# Editing a minibinder against FliW

The target was the flagellar assembly factor FliW from Lachnospiraceae.

Target sequence: MKINAKYFGSLSYDPEDLIYLPDGLFGFESYKNFLPLPFHETTDSLLSFQSTDDETLSFILMNPFRFFPDYSPVLSEKDKKDLNLTCEDDISYYVICVLNESLTDSTVNLKAPLAVNVRNRTGKQIILDEPAYSFKHAIPANGRE

Starting minibinder: RRFFRRNRGESLSFSAELSDEEMKEVLRALAKIAIAQGIKIEIDSEFAQRILEALEEAEDDENPLVSAEEFREYLREQQ

Folding the sequences together gives this model.
Amino acid sequence: MKINAKYFGSLSYDPEDLIYLPDGLFGFESYKNFLPLPFHETTDSLLSFQSTDDETLSFILMNPFRFFPDYSPVLSEKDKKDLNLTCEDDISYYVICVLNESLTDSTVNLKAPLAVNVRNRTGKQIILDEPAYSFKHAIPANGRE
Amino acid sequence: RRFFRRNRGESLSFSAELSDEEMKEVLRALAKIAIAQGIKIEIDSEFAQRILEALEEAEDDENPLVSAEEFREYLREQQ
């Protein structure tokens, strides 16, 4: 399969690499097929989550555990069922970043991570119960804030 | 490229901070994102200088996402 990816231009991909979101993302519920693309081969700190339904649509995903090591997402029993999760070790979490004119204006959505069952490659954006997590959490500044 | 693997336990025993090498890789990705989205970065800012340093340290890479020269040109065009 071929795609003109937002950050990478024309590339070929294997359909087996796609992540399926039966409910899409909040505000983008009709977009269900995404190709994850790393910005660097050896890290997943930031990734492009490229829609294959609309080539102009890509989200920036962050590995939240690299930036917020105390981040402790908890799946509800309903979320585990919706993801067909048989082993909790098969889950992966990423959060959406919105980058702006400066890092101090940029945010990450710790409240509503994307949870992915890596065995069946299906994902769901979930809402966590923890009141300390924000939909628009500040990104640590270059001073290690 | 199977980046969606288990990631919940990778920071268990270590400092909460990104390594220096991980931060450089993040800065290189931010250069690409800024150019693609048209995000303005002040040319004389600490942020721009950190990105340039990270890009300059990667000049030996055969296929960088963004070269240091390409990013300098972007900064100049934003004047």

All structures and effects on binding described here came from computational prediction, and none from a laboratory experiment.

## The N-terminal loop and first helix

Round 1 tried F4L/I33G, and in simulations of the complex this variant bound far less favorably than the starting design. The binder's Phe4 had rested against the target's Ile19, Pro36, Leu47, Phe49, Tyr94 and Val116, while Ile33, in the first helix, had met the target's Tyr7, Phe39, Ile60 and Leu99. The variant could not be placed reliably. Shrinking both hydrophobic side chains probably cost too much buried surface, and glycine also tends to destabilize helices, but the effects could not be separated.

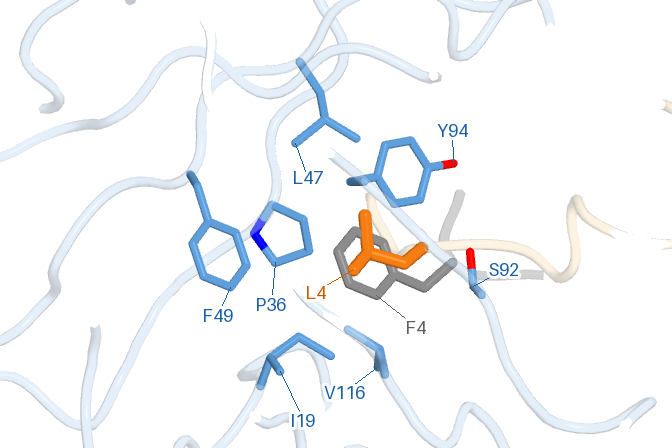
F4L near the target's Ile19, Pro36, Phe49 and Tyr94, with the old side chain in gray, the new one in orange and target residues in blue. In every panel, a dashed line is a polar contact in that particular model; a bond that most other predictions lack is treated as absent in the text.

Round 2 made the loop edits N7M/S11I, and one would expect this variant to bind about as tightly as the starting design. The binder's Asn7 had hydrogen-bonded to the target's Asn63 and the backbone of Tyr93. Methionine, whose side chain cannot donate such bonds, lay against the target's Thr43 and Asp44 in a shifted pose, while position 11 stayed peripheral. The edits were dropped.

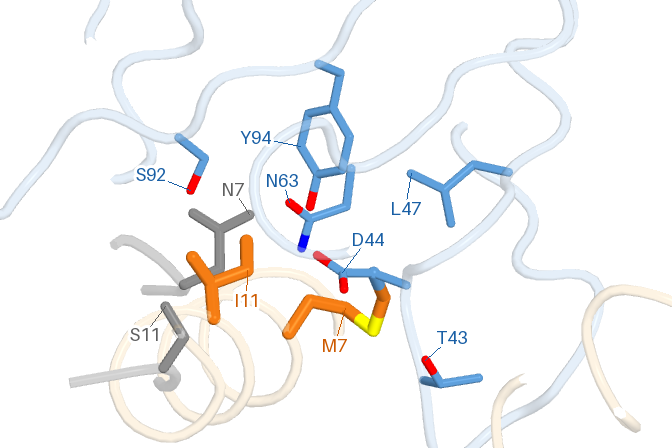
N7M/S11I near the target's Thr43, Asp44 and Asn63, with the old binder laid onto the new pose.

Round 3 introduced L18Y just ahead of the first helix, and the predicted affinity was essentially conserved. Leucine had touched the target's Arg66 and Phe67, whereas tyrosine kept only Phe67. The larger ring brought no evident benefit, and leucine stayed.

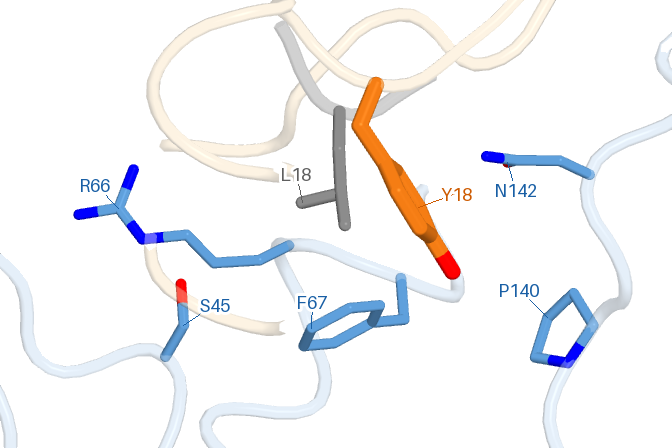
L18Y beside the target's Arg66 and Phe67.

In round 4, R6F/F47L seemed to leave the modelled affinity intact. The binder's Arg6 had formed a salt bridge with the target's Asp89. In a shifted pose, Phe6 instead met the target's Pro36, Tyr94, Val116 and Val118, partly the same surface used by the binder's Phe4, which lost some of its packing. One ring may simply have competed with another. In the second helix, Leu47 touched the target's Leu103 as phenylalanine had. Neither edit was kept.

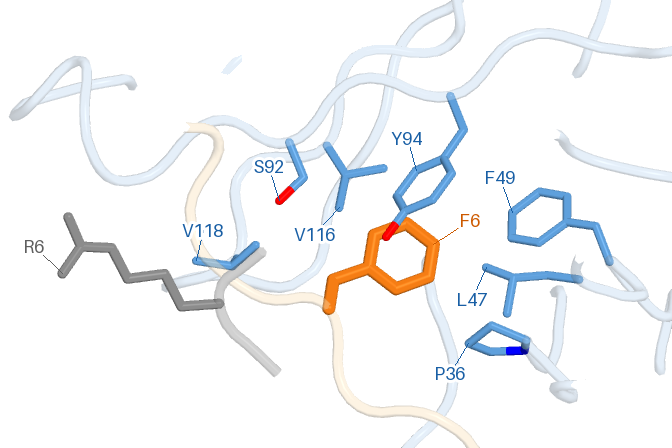
R6F near the target's Pro36, Tyr94, Val116 and Val118, with the old binder laid onto the new pose.

Round 5 tested R8G, which in simulations bound about as favorably as the starting design. The binder's Arg8 had lain against the target's Phe65, hydrogen-bonded to the Pro73 backbone and paired with Glu88. Glycine only grazed Phe65. Those polar contacts may have been worth little because water competes for them at a protein's surface. Arginine was retained.

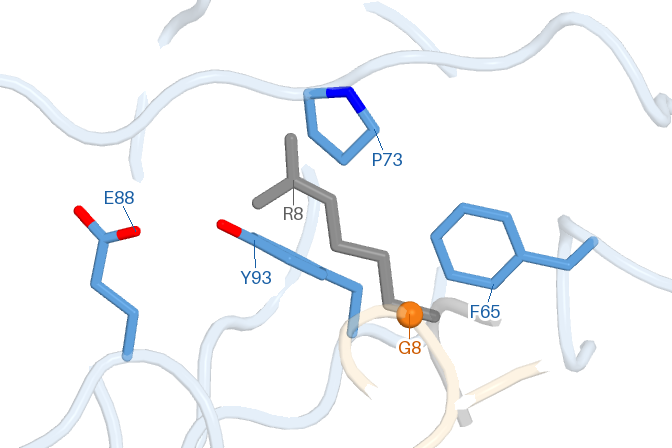
R8G near the target's Phe65, Pro73 and Glu88.

Round 6 combined F3Y/E25F/V26L/R50Q, and one would expect the variant to bind more weakly than the starting design. The binder's Phe3 had packed against the target's Leu47, and Glu25 had hydrogen-bonded to the target's His40. The binder's Val26 and Arg50 had made only glancing contact. With no reliable pose for the variant, the loss could not be traced to any one edit, and all were discarded.

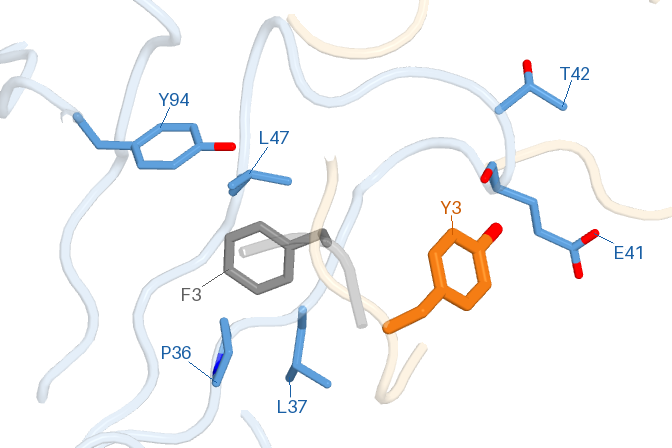
F3Y near the target's Pro36, Leu47 and Tyr94, with the variant laid onto the earlier design's pose.

Round 7 introduced E17R into the loop, and the predicted affinity improved. Glutamate had only brushed the target's Arg144, and arginine found no lasting partner, so the contacts did not explain the gain. This variant became the best design so far.

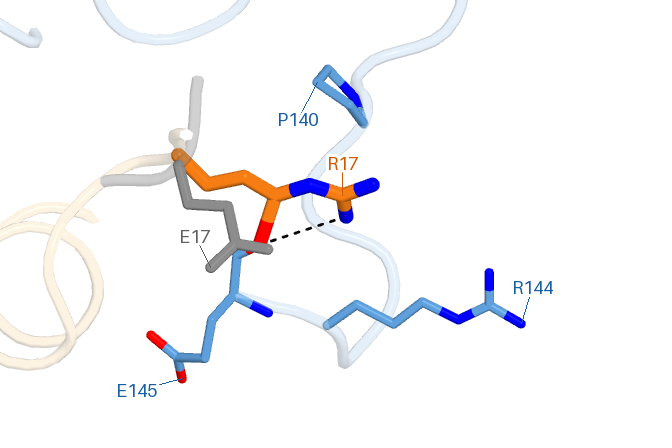
E17R near the target's Pro140, Arg144 and Glu145.

In round 8, F4A seemed to diminish the modelled affinity relative to the best design so far. Phenylalanine had filled a hydrophobic site formed by the target's Ile19, Pro36, Phe49, Leu61, Tyr94 and Val116, while alanine merely skimmed Val118 and Arg121. The binder's neighboring Phe3 picked up Ile19 and Tyr94, apparently without making up the loss. This single edit suggested that the site needed a large nonpolar side chain, and Phe4 stayed.

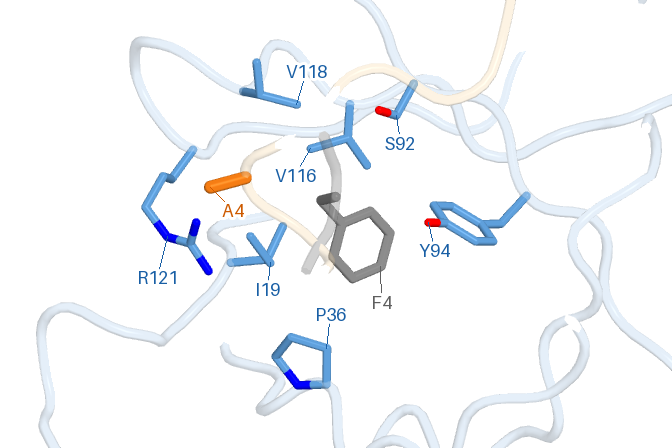
F4A near the target's Ile19, Pro36, Tyr94 and Val116.

Round 9 tried S13A, which in simulations bound about as favorably as the best design so far. Neither serine nor alanine at this loop position made steady contact with FliW, so removing the hydroxyl had little to disturb. The edit was set aside.

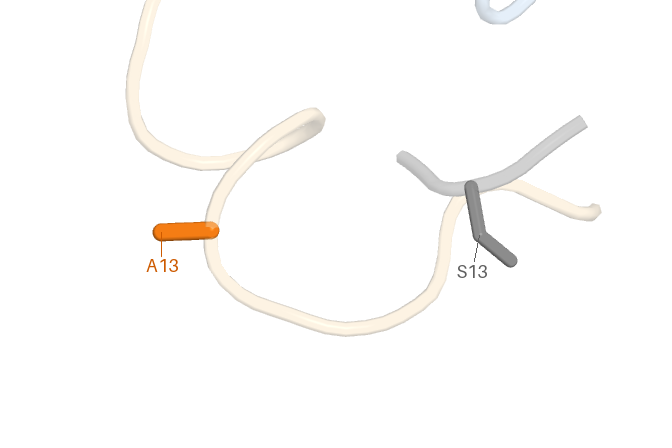
S13A, with the old binder laid onto the new pose and no target residue close enough to draw.

## The surface around the target's Phe39 and the loop opposite Phe65

Round 10 placed K32F in the first helix, and one would expect this variant to bind more tightly than the best design so far. Lysine had lain along the target's Tyr7 and hydrogen-bonded to its backbone. Phenylalanine gave up that bond but packed against both Tyr7 and the target's Phe39. A ring plausibly suited this aromatic surface better than a flexible, charged chain, even though the binder's Gln37 also lost its hydrogen bond to Tyr7. K32F was carried forward alongside E17R.

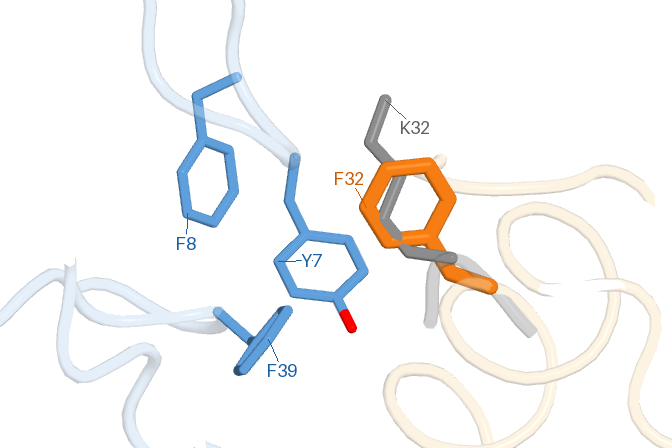
K32F beside the target's Tyr7, Phe8 and Phe39.

Round 11 introduced R5N/N7H/R8K/K40R, and the predicted affinity was about the same as before. On the binder, Asn5 lost the backbone hydrogen bond to the target's Ser92, His7 bonded to Ser92 in place of Asn63 and Tyr93, and Lys8 made no lasting contact. Arg40 preserved the backbone-to-backbone bonds with the target's Glu101 and Leu103, which do not require a particular side chain. The loop's polar contacts again looked exchangeable, and the edits were not kept.

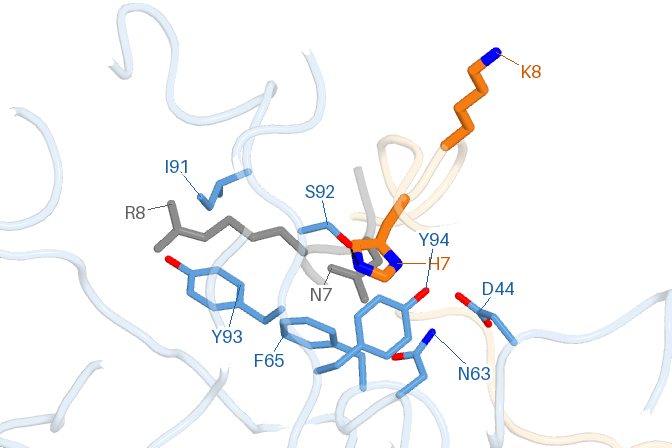
N7H/R8K near the target's Asn63, Phe65, Ser92 and Tyr93.

In round 12, A29F seemed to diminish the modelled affinity sharply. The binder's Ala29 had sat against the target's Phe39, and with phenylalanine in its place no dependable pose emerged. Most likely the helix lay too close to FliW here to admit a ring, although one had fitted a turn away at position 32. Alanine stayed.

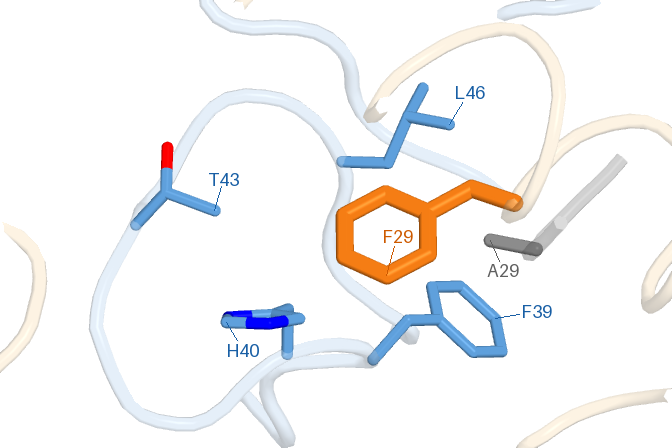
A29F near the target's Phe39, His40, Thr43 and Leu46.

## Around the target's Leu103

Round 13 paired S13A/F47W, and in simulations the variant bound about as favorably as the best design so far. The binder's position 13 remained out of contact. In the second helix, Phe47 had touched the target's Leu103, Thr104, Ile139 and Ala141, and tryptophan added Pro140. The broader contact brought no clear return, and the pair was dropped.

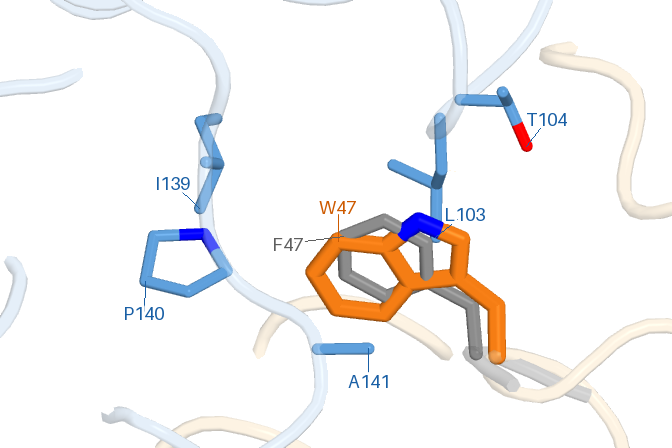
F47W, from the paired variant, near the target's Leu103, Thr104, Ile139, Pro140 and Ala141.

Round 14 tested F47W alone, and one would expect it to bind about as tightly as the best design so far. Tryptophan again reached the target's Pro140, this time losing Thr104. Together with the leucine in round 4, this suggested a site that accepted nonpolar side chains of several sizes. Phe47 remained.

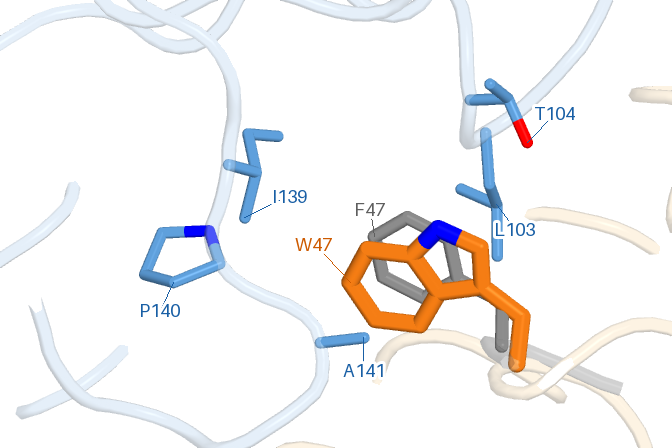
F47W alone near the target's Leu103, Ile139, Pro140 and Ala141.

Round 15 introduced S13A by itself, now with Phe32 present, and the predicted affinity was once more conserved. Neither side chain engaged the target, and serine was kept.

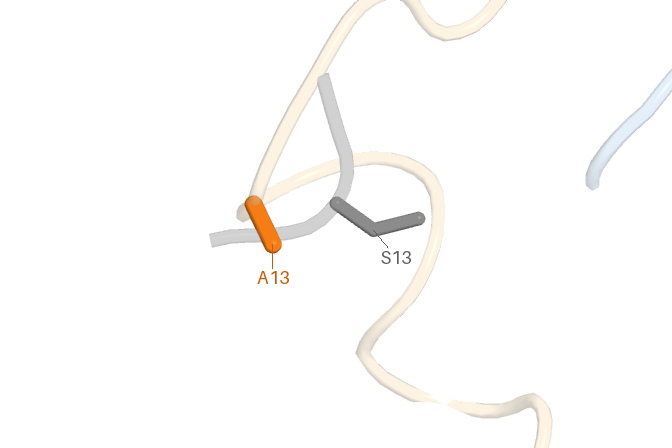
S13A, with no target residue near enough to be shown.

In round 16, I41T seemed to lower the modelled affinity. The binder's Ile41, in the loop between the first and second helices, had packed against the target's Leu103, which threonine hardly reached. The binder's Met23, Lys40 and Glu46 also lost packing contacts. Threonine is branched like isoleucine but smaller and polar, so it probably covered the leucine poorly and loosened the surrounding fit. The edit was rejected.

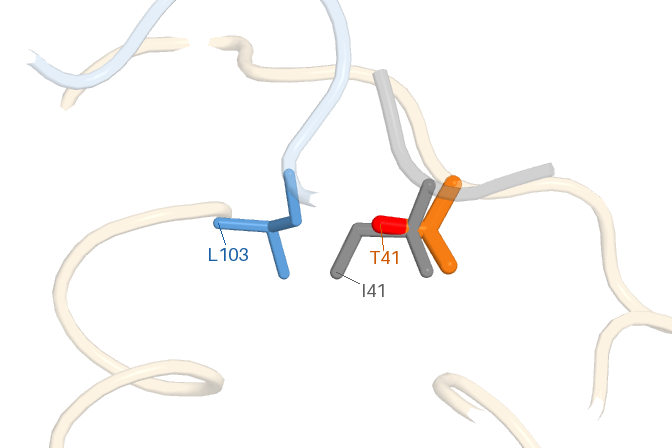
I41T beside the target's Leu103.

Round 17 tried I43E in the same loop, and in simulations it bound about as favorably as the best design so far. Unlike Ile41, the binder's Ile43 had no steady contact with FliW, and neither did glutamate, which may explain why a charge was tolerated. Isoleucine stayed.

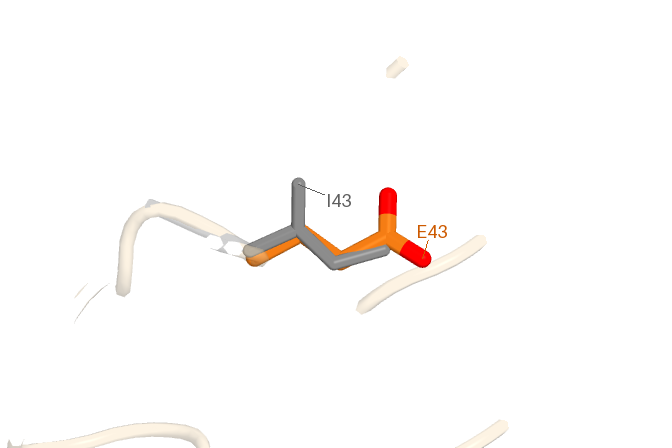
I43E, with no target residue within drawing distance.

## The binder's loops and the target's His40

Round 18 combined G9P/I39V, and one would expect the variant to bind more tightly than the best design so far. The binder's Gly9 had only grazed the target's Phe65, whereas proline packed against it. Val39 kept isoleucine's contacts with the target's Leu99, Ser102 and Leu103, and the binder's Gln37 gained a hydrogen bond to the target's Lys6. Proline may have helped by adding nonpolar surface and stiffening the loop, but neither edit was tested alone. Both were carried forward.

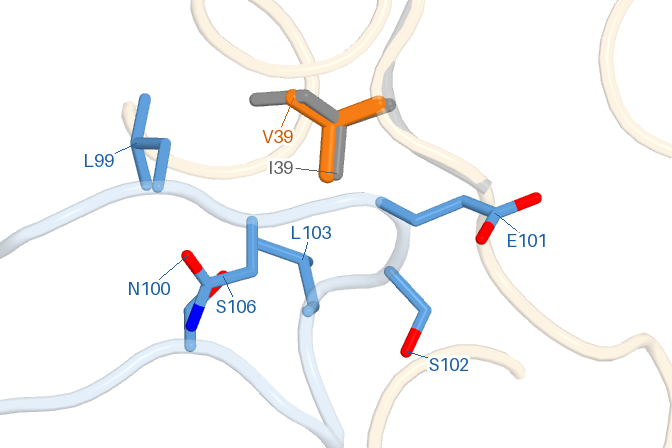
I39V near the target's Leu99, Ser102 and Leu103.

Round 19 introduced L12P/F14R/E25L/N63E, and the predicted affinity improved over the best design so far. In the first helix, Leu25 kept glutamate's packing against the target's His40 but lost the hydrogen bond. The binder's loop positions 12, 14 and 63 had no steady target contact before or after. A stiffer loop or less exposed hydrophobic surface could have contributed, but the contacts did not account for the gain. The edits were kept together.

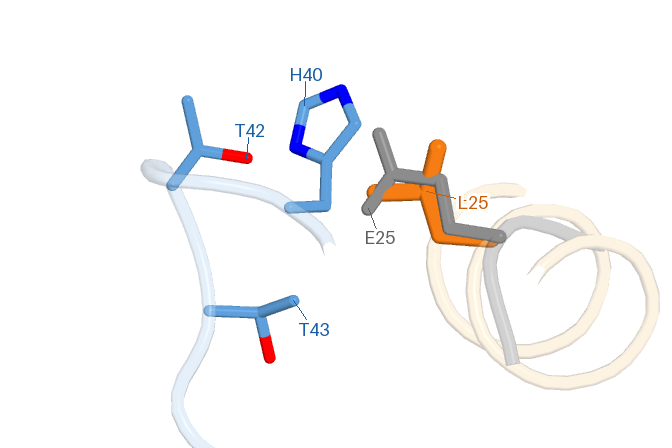
E25L near the target's His40, Thr42 and Thr43.

## The whole interface

The best design overall came from round 19 and carried G9P/L12P/F14R/E17R/E25L/K32F/I39V/N63E. Its interface was modelled with confidence, and it was predicted to bind far better than the starting design.

Final sequence: RRFFRRNRPESPSRSARLSDEEMKLVLRALAFIAIAQGVKIEIDSEFAQRILEALEEAEDDEEPLVSAEEFREYLREQQ

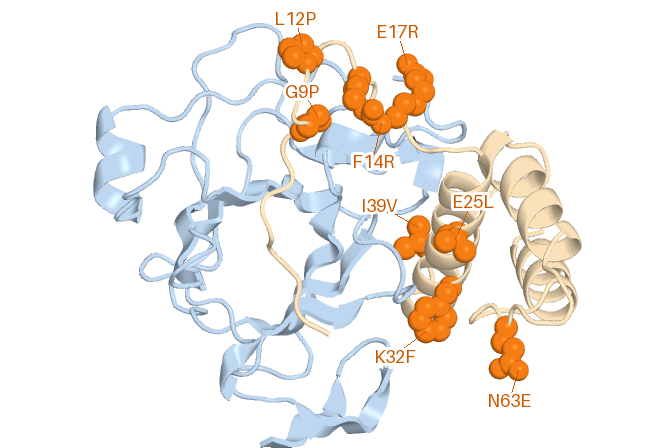
The final complex, with the target in pale blue, the binder in pale orange and the side chains that differ from the start as orange spheres.

The predictions favored nonpolar side chains sized to their sites. The binder's position 4 called for a large ring in the site around the target's Ile19, Pro36, Phe49 and Tyr94. On the first helix, the favored arrangement against the target's Tyr7 and Phe39 was an aromatic at 32, a small residue at 29 and isoleucine at 33, though the last was never changed alone. Near the target's Leu103, the models preferred isoleucine to threonine at binder position 41 and were flexible about size at 47, while position 40 supplied backbone hydrogen bonds.

Arg17 was favored for reasons that remained unclear, and Pro9, Val39 and the round 19 edits only as parts of their combinations. The polar contacts of binder positions 5 to 8 appeared replaceable, and the substitutions at 13 and 43 made little difference. The predictions argued most clearly against shrinking Phe4, adding bulk at Ala29 or putting a smaller, polar residue in place of Ile41.